The target is a transcriptional regulator from Paenibacillaceae.

Target sequence: MLKKGLSYSVVTFLRSIWFPVIGNFNDLHPEYEVRDFNNRYRYLDLAYMPGGAKGCIEIHDYRSHARDIEVERFKDLCMKQALLVLDDWSFLPIAYLSIRDDPGVCKQLVLSFVGKFLSIDIASGLNWAEKETIRFSSRLMRTFEARELSAHLSLSEHRTRVILRSLVAKNILVVASGKQRYRTYRLNDKNLTGATAINQSKMPPLNF

Starting nanobody binder, numbered sequentially along its chain: EVQLVESGGGLVQAGGSLRLSCVASGITFDDRFLAWYRQPPGNERDWVATIDGDDTKYADSVKGRFTVSRDNAKNTLYLQMNSLEPEDTATYYCWDLDYNIWGQGTLVTVSS

Predicted starting complex, target first:
């Protein structure tokens, strides 16, 4: 029973990008098996499945050999992505070289990706405007002011500030900087990491 | 064949100390992402600590009491456990990210 190790690209992503941002490997399933249109097996680099959600993370490693091999790999990657999209998977492709060249961007992408699934766990008991505020904040890779959210929601600034106060009181948002009418906001980092390091009792090992 | 073997578990009184070891064969521990987990009786496995190169991180429940370290010459991962509490009673497992493999575990029982 010899185990084959995870690919170098996946290990590098997990060490350099995922773990520094998320702090755990909860809900990640390496080499997750899916079926294609011909009922043949395909394997995802990582499936991220909090609460049964369907998130796929693929680490694309550039290793050119012969032109024909590169063409067939590209066609296969496109087919794989098409399969996932049609089966309602959220898809996050990461170029391996971007991990080296742009690690900050990769970390921001992971944070945003995980945030897409946050509303499933946090959204119980939240109204539509509160849920949309979470989505807006998770997609925005910076802090924001009430007027930006007001424009996004098409609500008055007064109503928008009520929403922001509610989410701050619930520890879903935090005040990032500024005072009074110029106050900026962002998602609370603890909520973005899903099952945080604090919630370790629910952390399954990566499966093979 | 890649194998991880934990040792150093046993019975210890509350407030006591214990050092766990994890010896690898078939791989070297040099500059790898390694972790300790624990499984309390009747419960799920919980993360305890990680070491990635020289960077260490700890679960809040063990911060300040437990120390993870690595001896590359001996190909061994250590967990120094101080100020042990009955809630630390568990089977402790060593884990390697690259191979996604576990050791067999070593039982630690902390009596009150």

All structures and binding outcomes described here are computed rather than measured.

## Design 1

Problem: How does T50I + Y99H + N100M compare with the starting binder?

Solution: It is a better predicted binder and becomes the current lead. In CDR3, Asn100 hydrogen-bonds to target Lys3 and Leu206, whereas Met100 rests against the nonpolar target residues Leu6 and Pro30. Binder Ile50 keeps the CDR2 contact with target Phe19, and His99 still touches target Gly5. The pose shifts, moving framework Trp47 from target Met203 to Phe19 and Gly23. More hydrophobic packing may explain the gain, but no substitution can be credited alone.

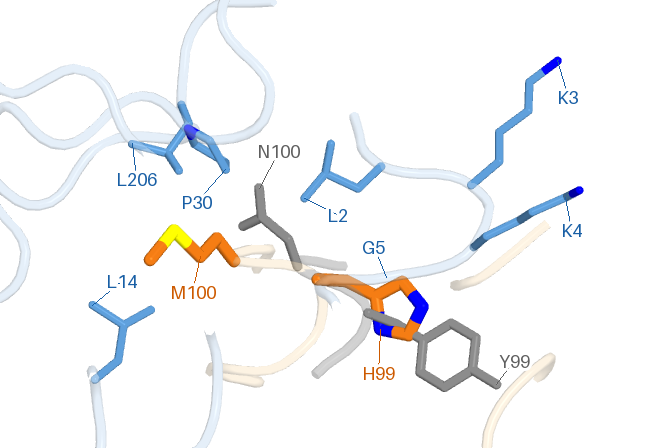
N100M and Y99H near target Lys3, Gly5, Pro30 and Leu206, with old side chains gray, new ones orange and target residues blue. These views use one predicted model apiece and draw its polar contacts as dashes; some don't hold up in repeat predictions, and the text doesn't count them.

## Design 2

Problem: What does D52I + G53S, in CDR2, do to the current lead?

Solution: It is predicted to diminish binding sharply, and the lead stands. Binder Asp52 forms a salt bridge with target Arg15, which neighboring Gly53 only grazes. Isoleucine cannot pair with that positive charge. This is a likely cause, though the variant has no reliable modelled placement to confirm it.

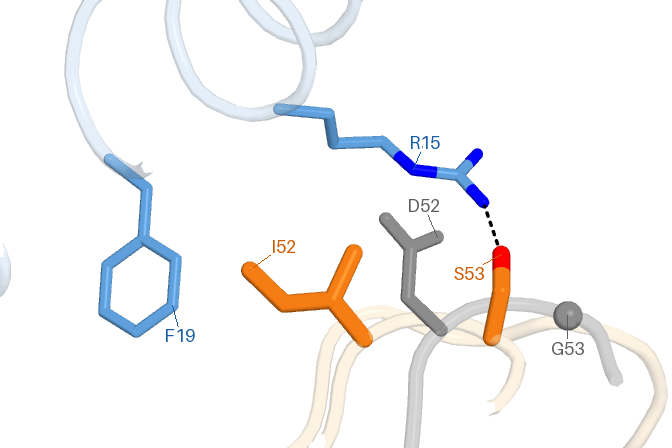
D52I and G53S beside target Arg15 and Phe19.

## Design 3

Problem: Is D31E + L97F + D98E expected to help or hurt?

Solution: It is expected to hurt badly and is dropped. In the lead, CDR3 Leu97 nestles against target Leu14, Arg15 and Phe25, Asp98 pairs its backbone with that of target Leu6, and CDR1 Asp31 just brushes target Arg15. Each substitution keeps the general chemistry but adds bulk, so crowding is possible, although the new pose is uncertain.

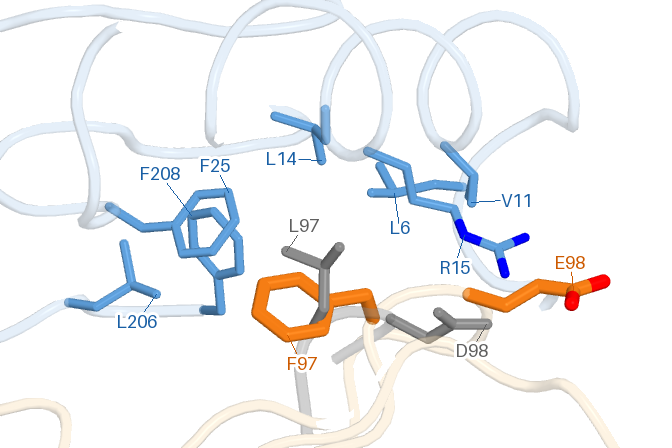
L97F and D98E among target Leu6, Val11, Leu14, Arg15 and Phe25.

## Design 4

Problem: Where does D52E + H99N + I101N score?

Solution: It scores far below the current lead, with no dependable pose. Glutamate keeps the charge at binder position 52, but its extra length may misalign the salt bridge to target Arg15. The CDR3 changes could also matter, since His99 lies against target Gly5 in the lead, while Ile101 only skims target Met1.

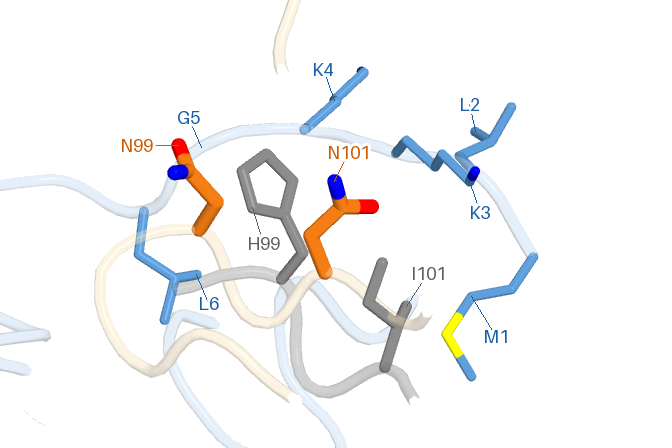
H99N and I101N along the target stretch from Met1 to Leu6.

## Design 5

Problem: What follows from G53S + L97W + M100S?

Solution: The result is a much poorer predicted binder and is set aside. Its placement is unresolved, so the clues come from the lead. Tryptophan may be too large for the space Leu97 occupies by target Leu14 and Phe25. Small, polar serine is also unlikely to replace methionine's packing against target Leu6 and Pro30.

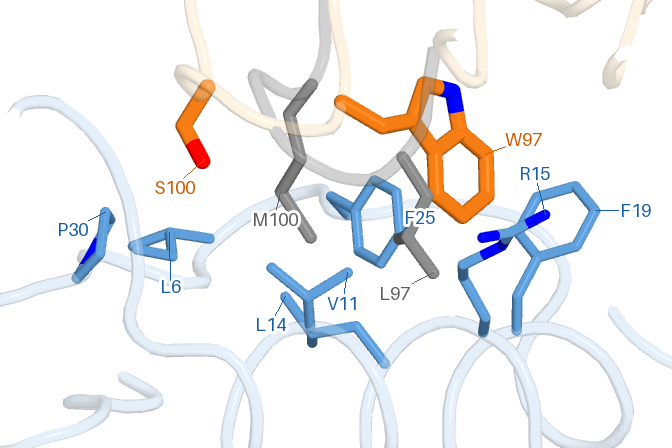
L97W and M100S with target Leu6, Leu14, Phe25 and Pro30.

## Design 6

Problem: How does F33W + L97G fare?

Solution: This pair is predicted to diminish binding greatly and is not kept. In the lead, CDR1 Phe33 lies against target Arg15, Phe19 and Phe25, sharing a patch with binder Leu97. Enlarging one side chain while removing the other plausibly spoils their joint fit, but no trustworthy structure emerges to show it.

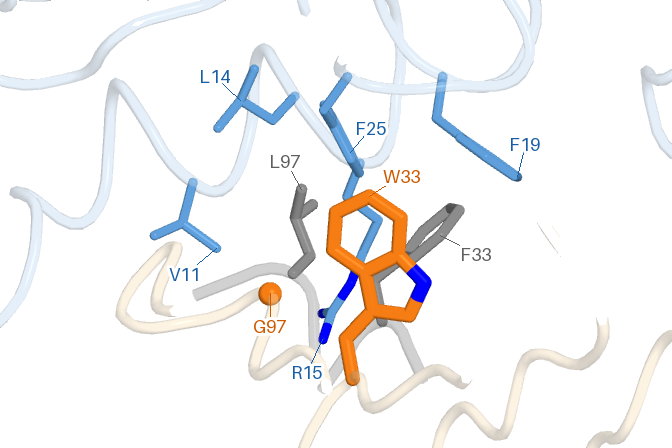
F33W and L97G facing target Leu14, Arg15, Phe19 and Phe25.

## Design 7

Problem: What is the expected effect of F33S + D98E?

Solution: It is expected to hurt severely, leaving the lead unchanged. Serine removes the binder ring that meets target Phe19 and Phe25, while glutamate lengthens a charged side chain beside nonpolar target Val11. Either could explain why the binder finds no settled position.

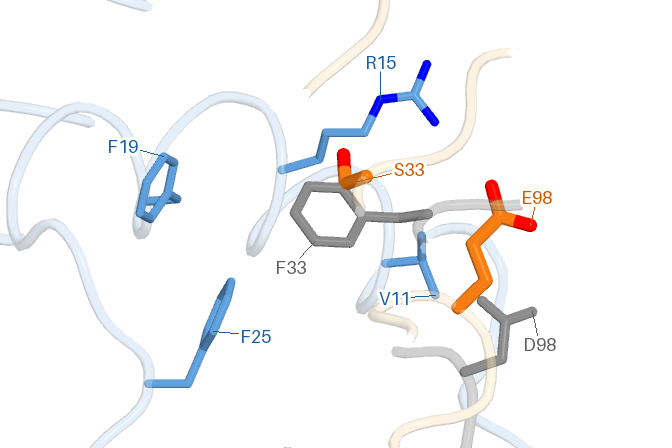
D98E and F33S near target Val11, Arg15, Phe19 and Phe25.

## Design 8

Problem: Does D52S + L97V score above or below the current lead?

Solution: It scores far below, and its binding geometry is unclear. Serine at binder position 52 gives up the charge that pairs with target Arg15. Valine stays hydrophobic but is shorter than leucine and branches nearer the backbone, so it may fall short of target Leu14 and Phe25.

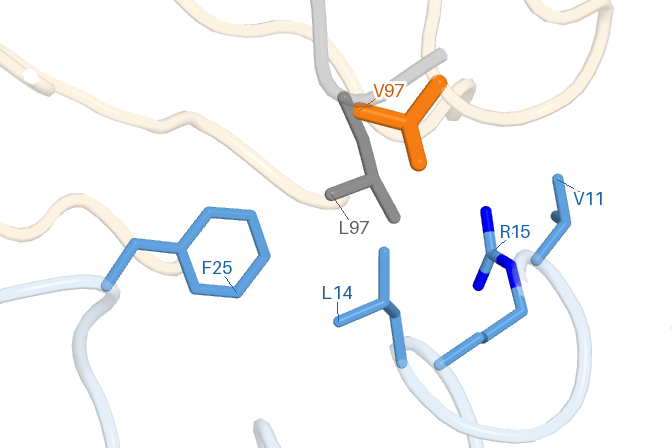
L97V beside target Val11, Leu14, Arg15 and Phe25.

## Design 9

Problem: What happens with R32K + F33Y + D52Y?

Solution: The design is a far poorer predicted binder and is discarded. Binder Arg32 hardly contacts the target, so suspicion falls on the tyrosines. One brings a hydroxyl toward target Phe19 and Phe25, and the other replaces the acidic partner of target Arg15 with a bulky neutral ring. The variant's own contacts cannot be read reliably.

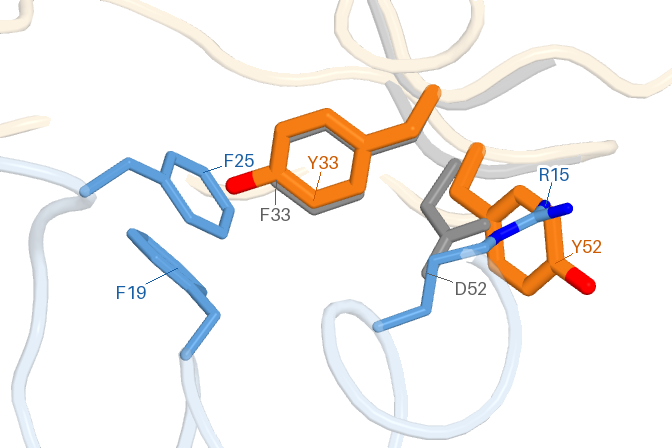
F33Y and D52Y laid onto the earlier design's pose, near target Arg15, Phe19 and Phe25.

## Design 10

Problem: I50T + M100N restores two starting residues; how does it compare with the current lead?

Solution: It scores far below, so Ile50 and Met100 stay. Binder Thr50 touches target Phe19 and Phe25, while Asn100 hydrogen-bonds to the target Leu6 backbone and contacts Val11 instead of Pro30. As the pose shifts, binder Leu97 leaves target Phe25 and Trp47 loses its hydrogen bond to target Gly23. This suggests that a hydrophobic side chain matters at one or both substituted positions.

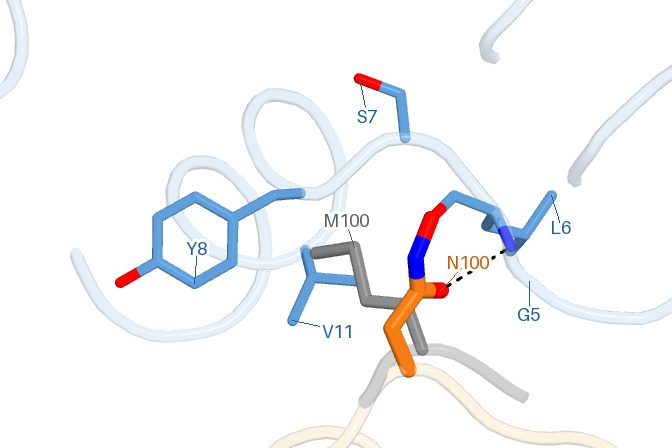
M100N near target Gly5, Leu6 and Val11, with the old binder laid onto the new pose.

## Design 11

Problem: What does L97G do on its own?

Solution: It is predicted to diminish binding drastically, and Leu97 is retained. Glycine has no side chain to place against target Leu14, Arg15 and Phe25, and it may also loosen CDR3. This substitution alone leaves the complex without a convincing pose, which points to Leu97 as an anchor.

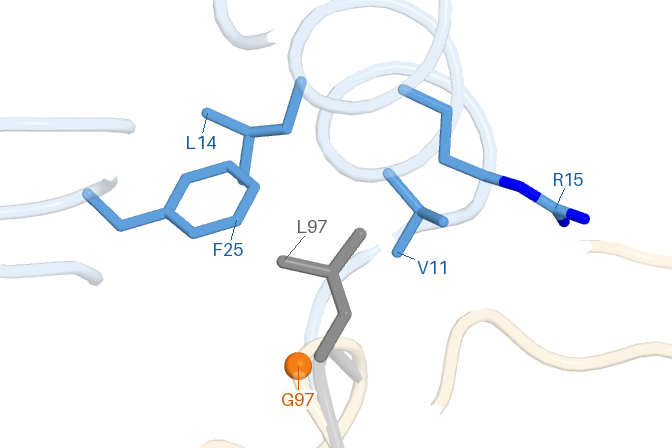
L97G laid onto the earlier design's pose, among target Val11, Leu14, Arg15 and Phe25.

## Design 12

Problem: Is R32T + I50Q + H99G a better or poorer predicted binder?

Solution: It is a much poorer one, and the lead holds. Glutamine puts a polar amide where binder Ile50 meets target Phe19, and glycine removes the ring lying on target Gly5. Binder Arg32 makes little contact but could support CDR1. With the pose in doubt, these remain possibilities.

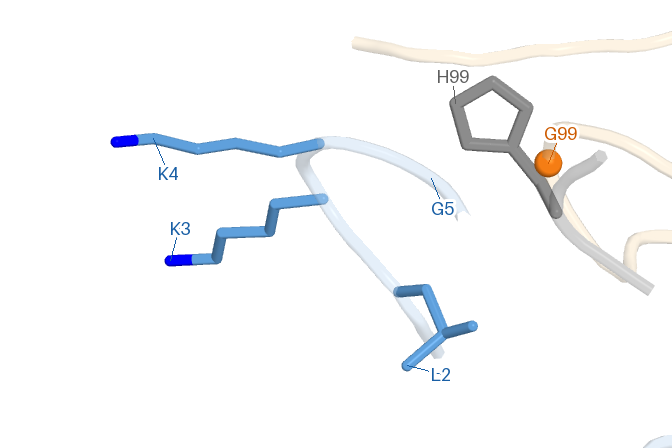
H99G laid onto the earlier design's pose, beside target Leu2, Lys3, Lys4 and Gly5.

## Design 13

Problem: How does F33W + D52N affect predicted binding?

Solution: It is expected to hurt greatly and is not carried forward. Both binder positions meet target Arg15 in the lead. Asparagine resembles aspartate in shape but lacks the charge for a salt bridge, and tryptophan may overfill the space by target Phe19 and Phe25. No clear bound arrangement is predicted.

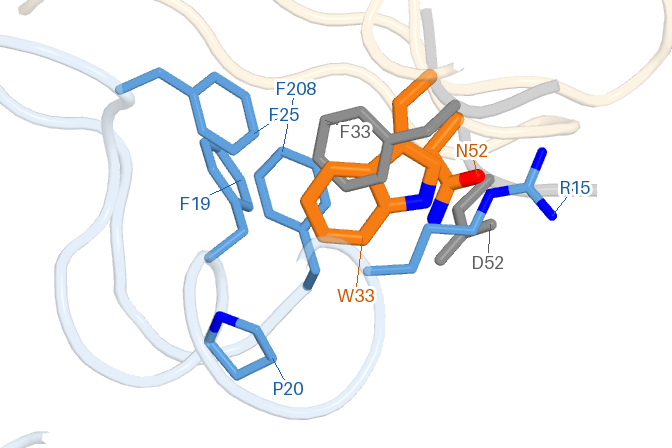
F33W and D52N around target Arg15, Phe19 and Phe25.

## Design 14

Problem: What comes of H99Y, a return to the starting residue?

Solution: It is predicted to boost binding and gives the new current lead. Binder His99 contacts target Gly5, while Tyr99 also reaches Lys4. The larger ring probably covers more of this target loop. The result also suggests that the gain in Design 1 comes from its other substitutions.

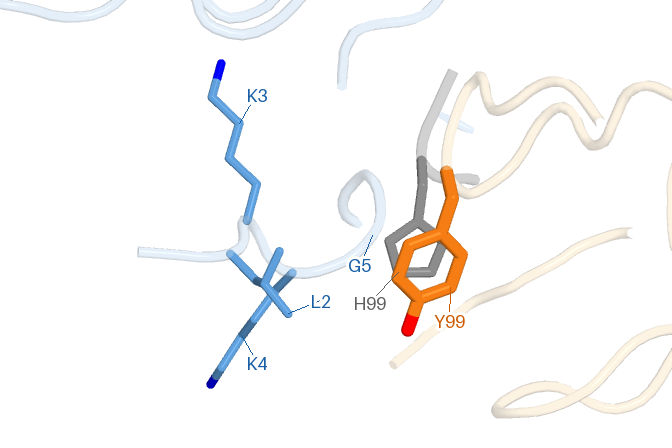
H99Y alongside target Leu2, Lys3, Lys4 and Gly5.

## Design 15

Problem: Where does I50L + D98Q score?

Solution: It scores above the current lead and replaces it. Binder Leu50 keeps target Phe19 and adds Met203. Gln98 preserves the backbone pairing with target Leu6 and the contact with Val11, and its neutral amide adds a hydrogen bond to the Leu6 backbone.

The pose shifts too. Binder Asp31 gains a salt bridge to target Arg15 and framework Tyr37 meets target Pro205, while binder Trp95 and Leu97 lose target Phe25 and Arg15, respectively. The gains appear to outweigh the losses, though either substitution could be responsible.

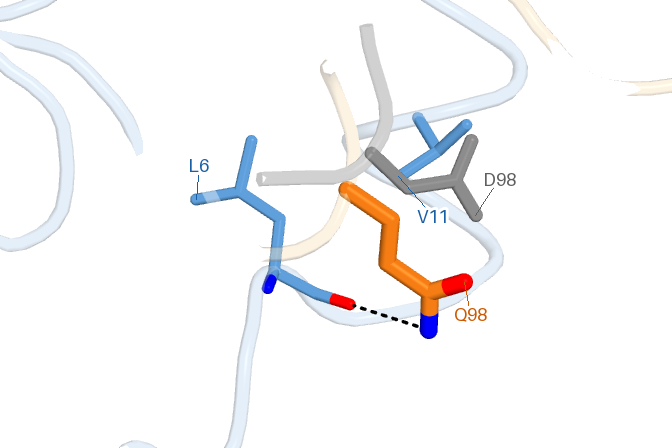
D98Q next to target Leu6 and Val11.

## Design 16

Problem: What is predicted for L50Y + Q98I + Y99N?

Solution: It is predicted to diminish binding steeply, so the lead remains. Tyrosine may crowd target Phe19 and Met203, isoleucine's side chain cannot hydrogen-bond to target Leu6, and asparagine offers less surface to target Lys4 and Gly5. These are inferences from the lead, as the variant cannot be placed with confidence.

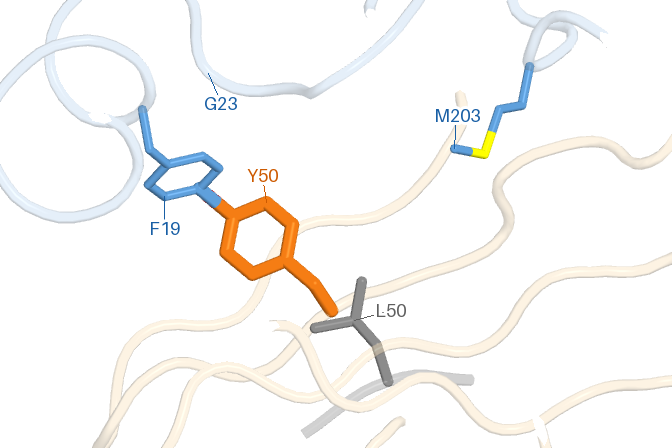
L50Y near target Phe19, Gly23 and Met203.

## Design 17

Problem: Is F33L + M100L expected to help or hurt?

Solution: It is expected to hurt heavily and is dropped, with no reliable pose. Leucine lacks the flat aromatic face that binder Phe33 offers target Arg15, Phe19 and Phe25. It also lacks the unbranched reach of Met100 toward target Leu6, Pro30 and Leu206. Hydrophobicity alone seems insufficient for at least one of these positions.

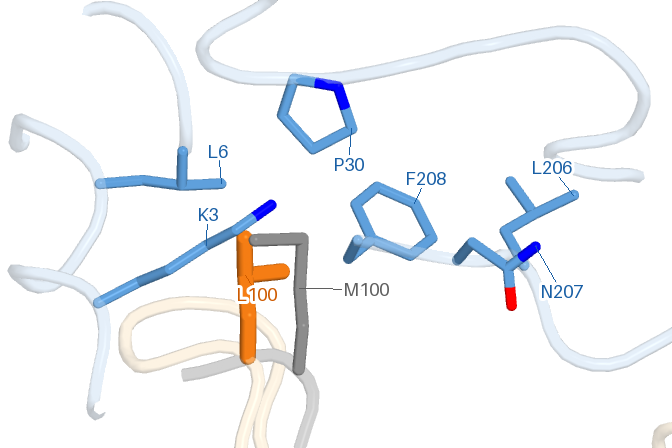
M100L among target Leu6, Pro30, Leu206 and Phe208.

## What the predictions favor

The best overall is Design 15, a far better predicted binder than the start, with a confidently modelled interface. It differs from the start by T50L + D98Q + N100M.

Final sequence: EVQLVESGGGLVQAGGSLRLSCVASGITFDDRFLAWYRQPPGNERDWVALIDGDDTKYADSVKGRFTVSRDNAKNTLYLQMNSLEPEDTATYYCWDLQYMIWGQGTLVTVSS

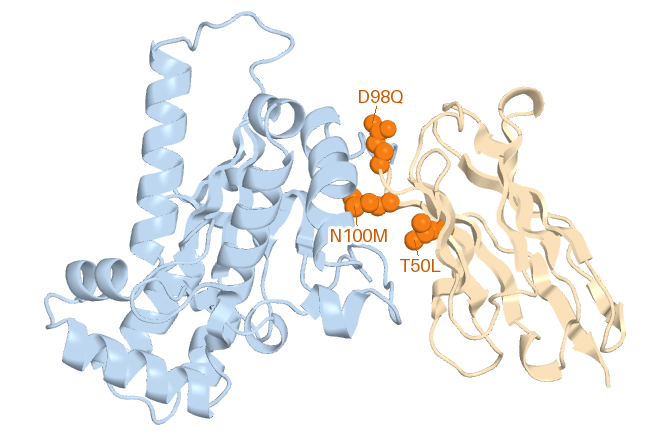
The final complex, with the target pale blue, the binder pale orange and the side chains that differ from the start as orange spheres.

The predictions favor a binder that covers the hydrophobic patch of target Leu14, Phe19 and Phe25 with well-fitted side chains: phenylalanine at 33, leucine at 97 and an aliphatic residue such as leucine at 50. Beside that patch, binder Asp52 and Asp31 supply negative charge for target Arg15.

In CDR3, they favor glutamine at 98 bonding to the target Leu6 backbone, tyrosine at 99 against target Lys4 and Gly5, and methionine at 100 reaching target Leu6, Pro30 and Leu206. The binder's aromatic Tyr37, Trp47, Trp95 and Trp102 complete the interface around target Met203 and Pro205.

The clearest things to avoid are glycine at binder position 97 and, less severely, histidine in place of Tyr99, since single substitutions isolate both. Every design that replaces Phe33, Asp52 or Leu97 scores far below its lead, as does every one that puts a polar residue in place of a hydrophobic one at 50 or 100. Most of these combine several substitutions, so the blame on any one is less certain.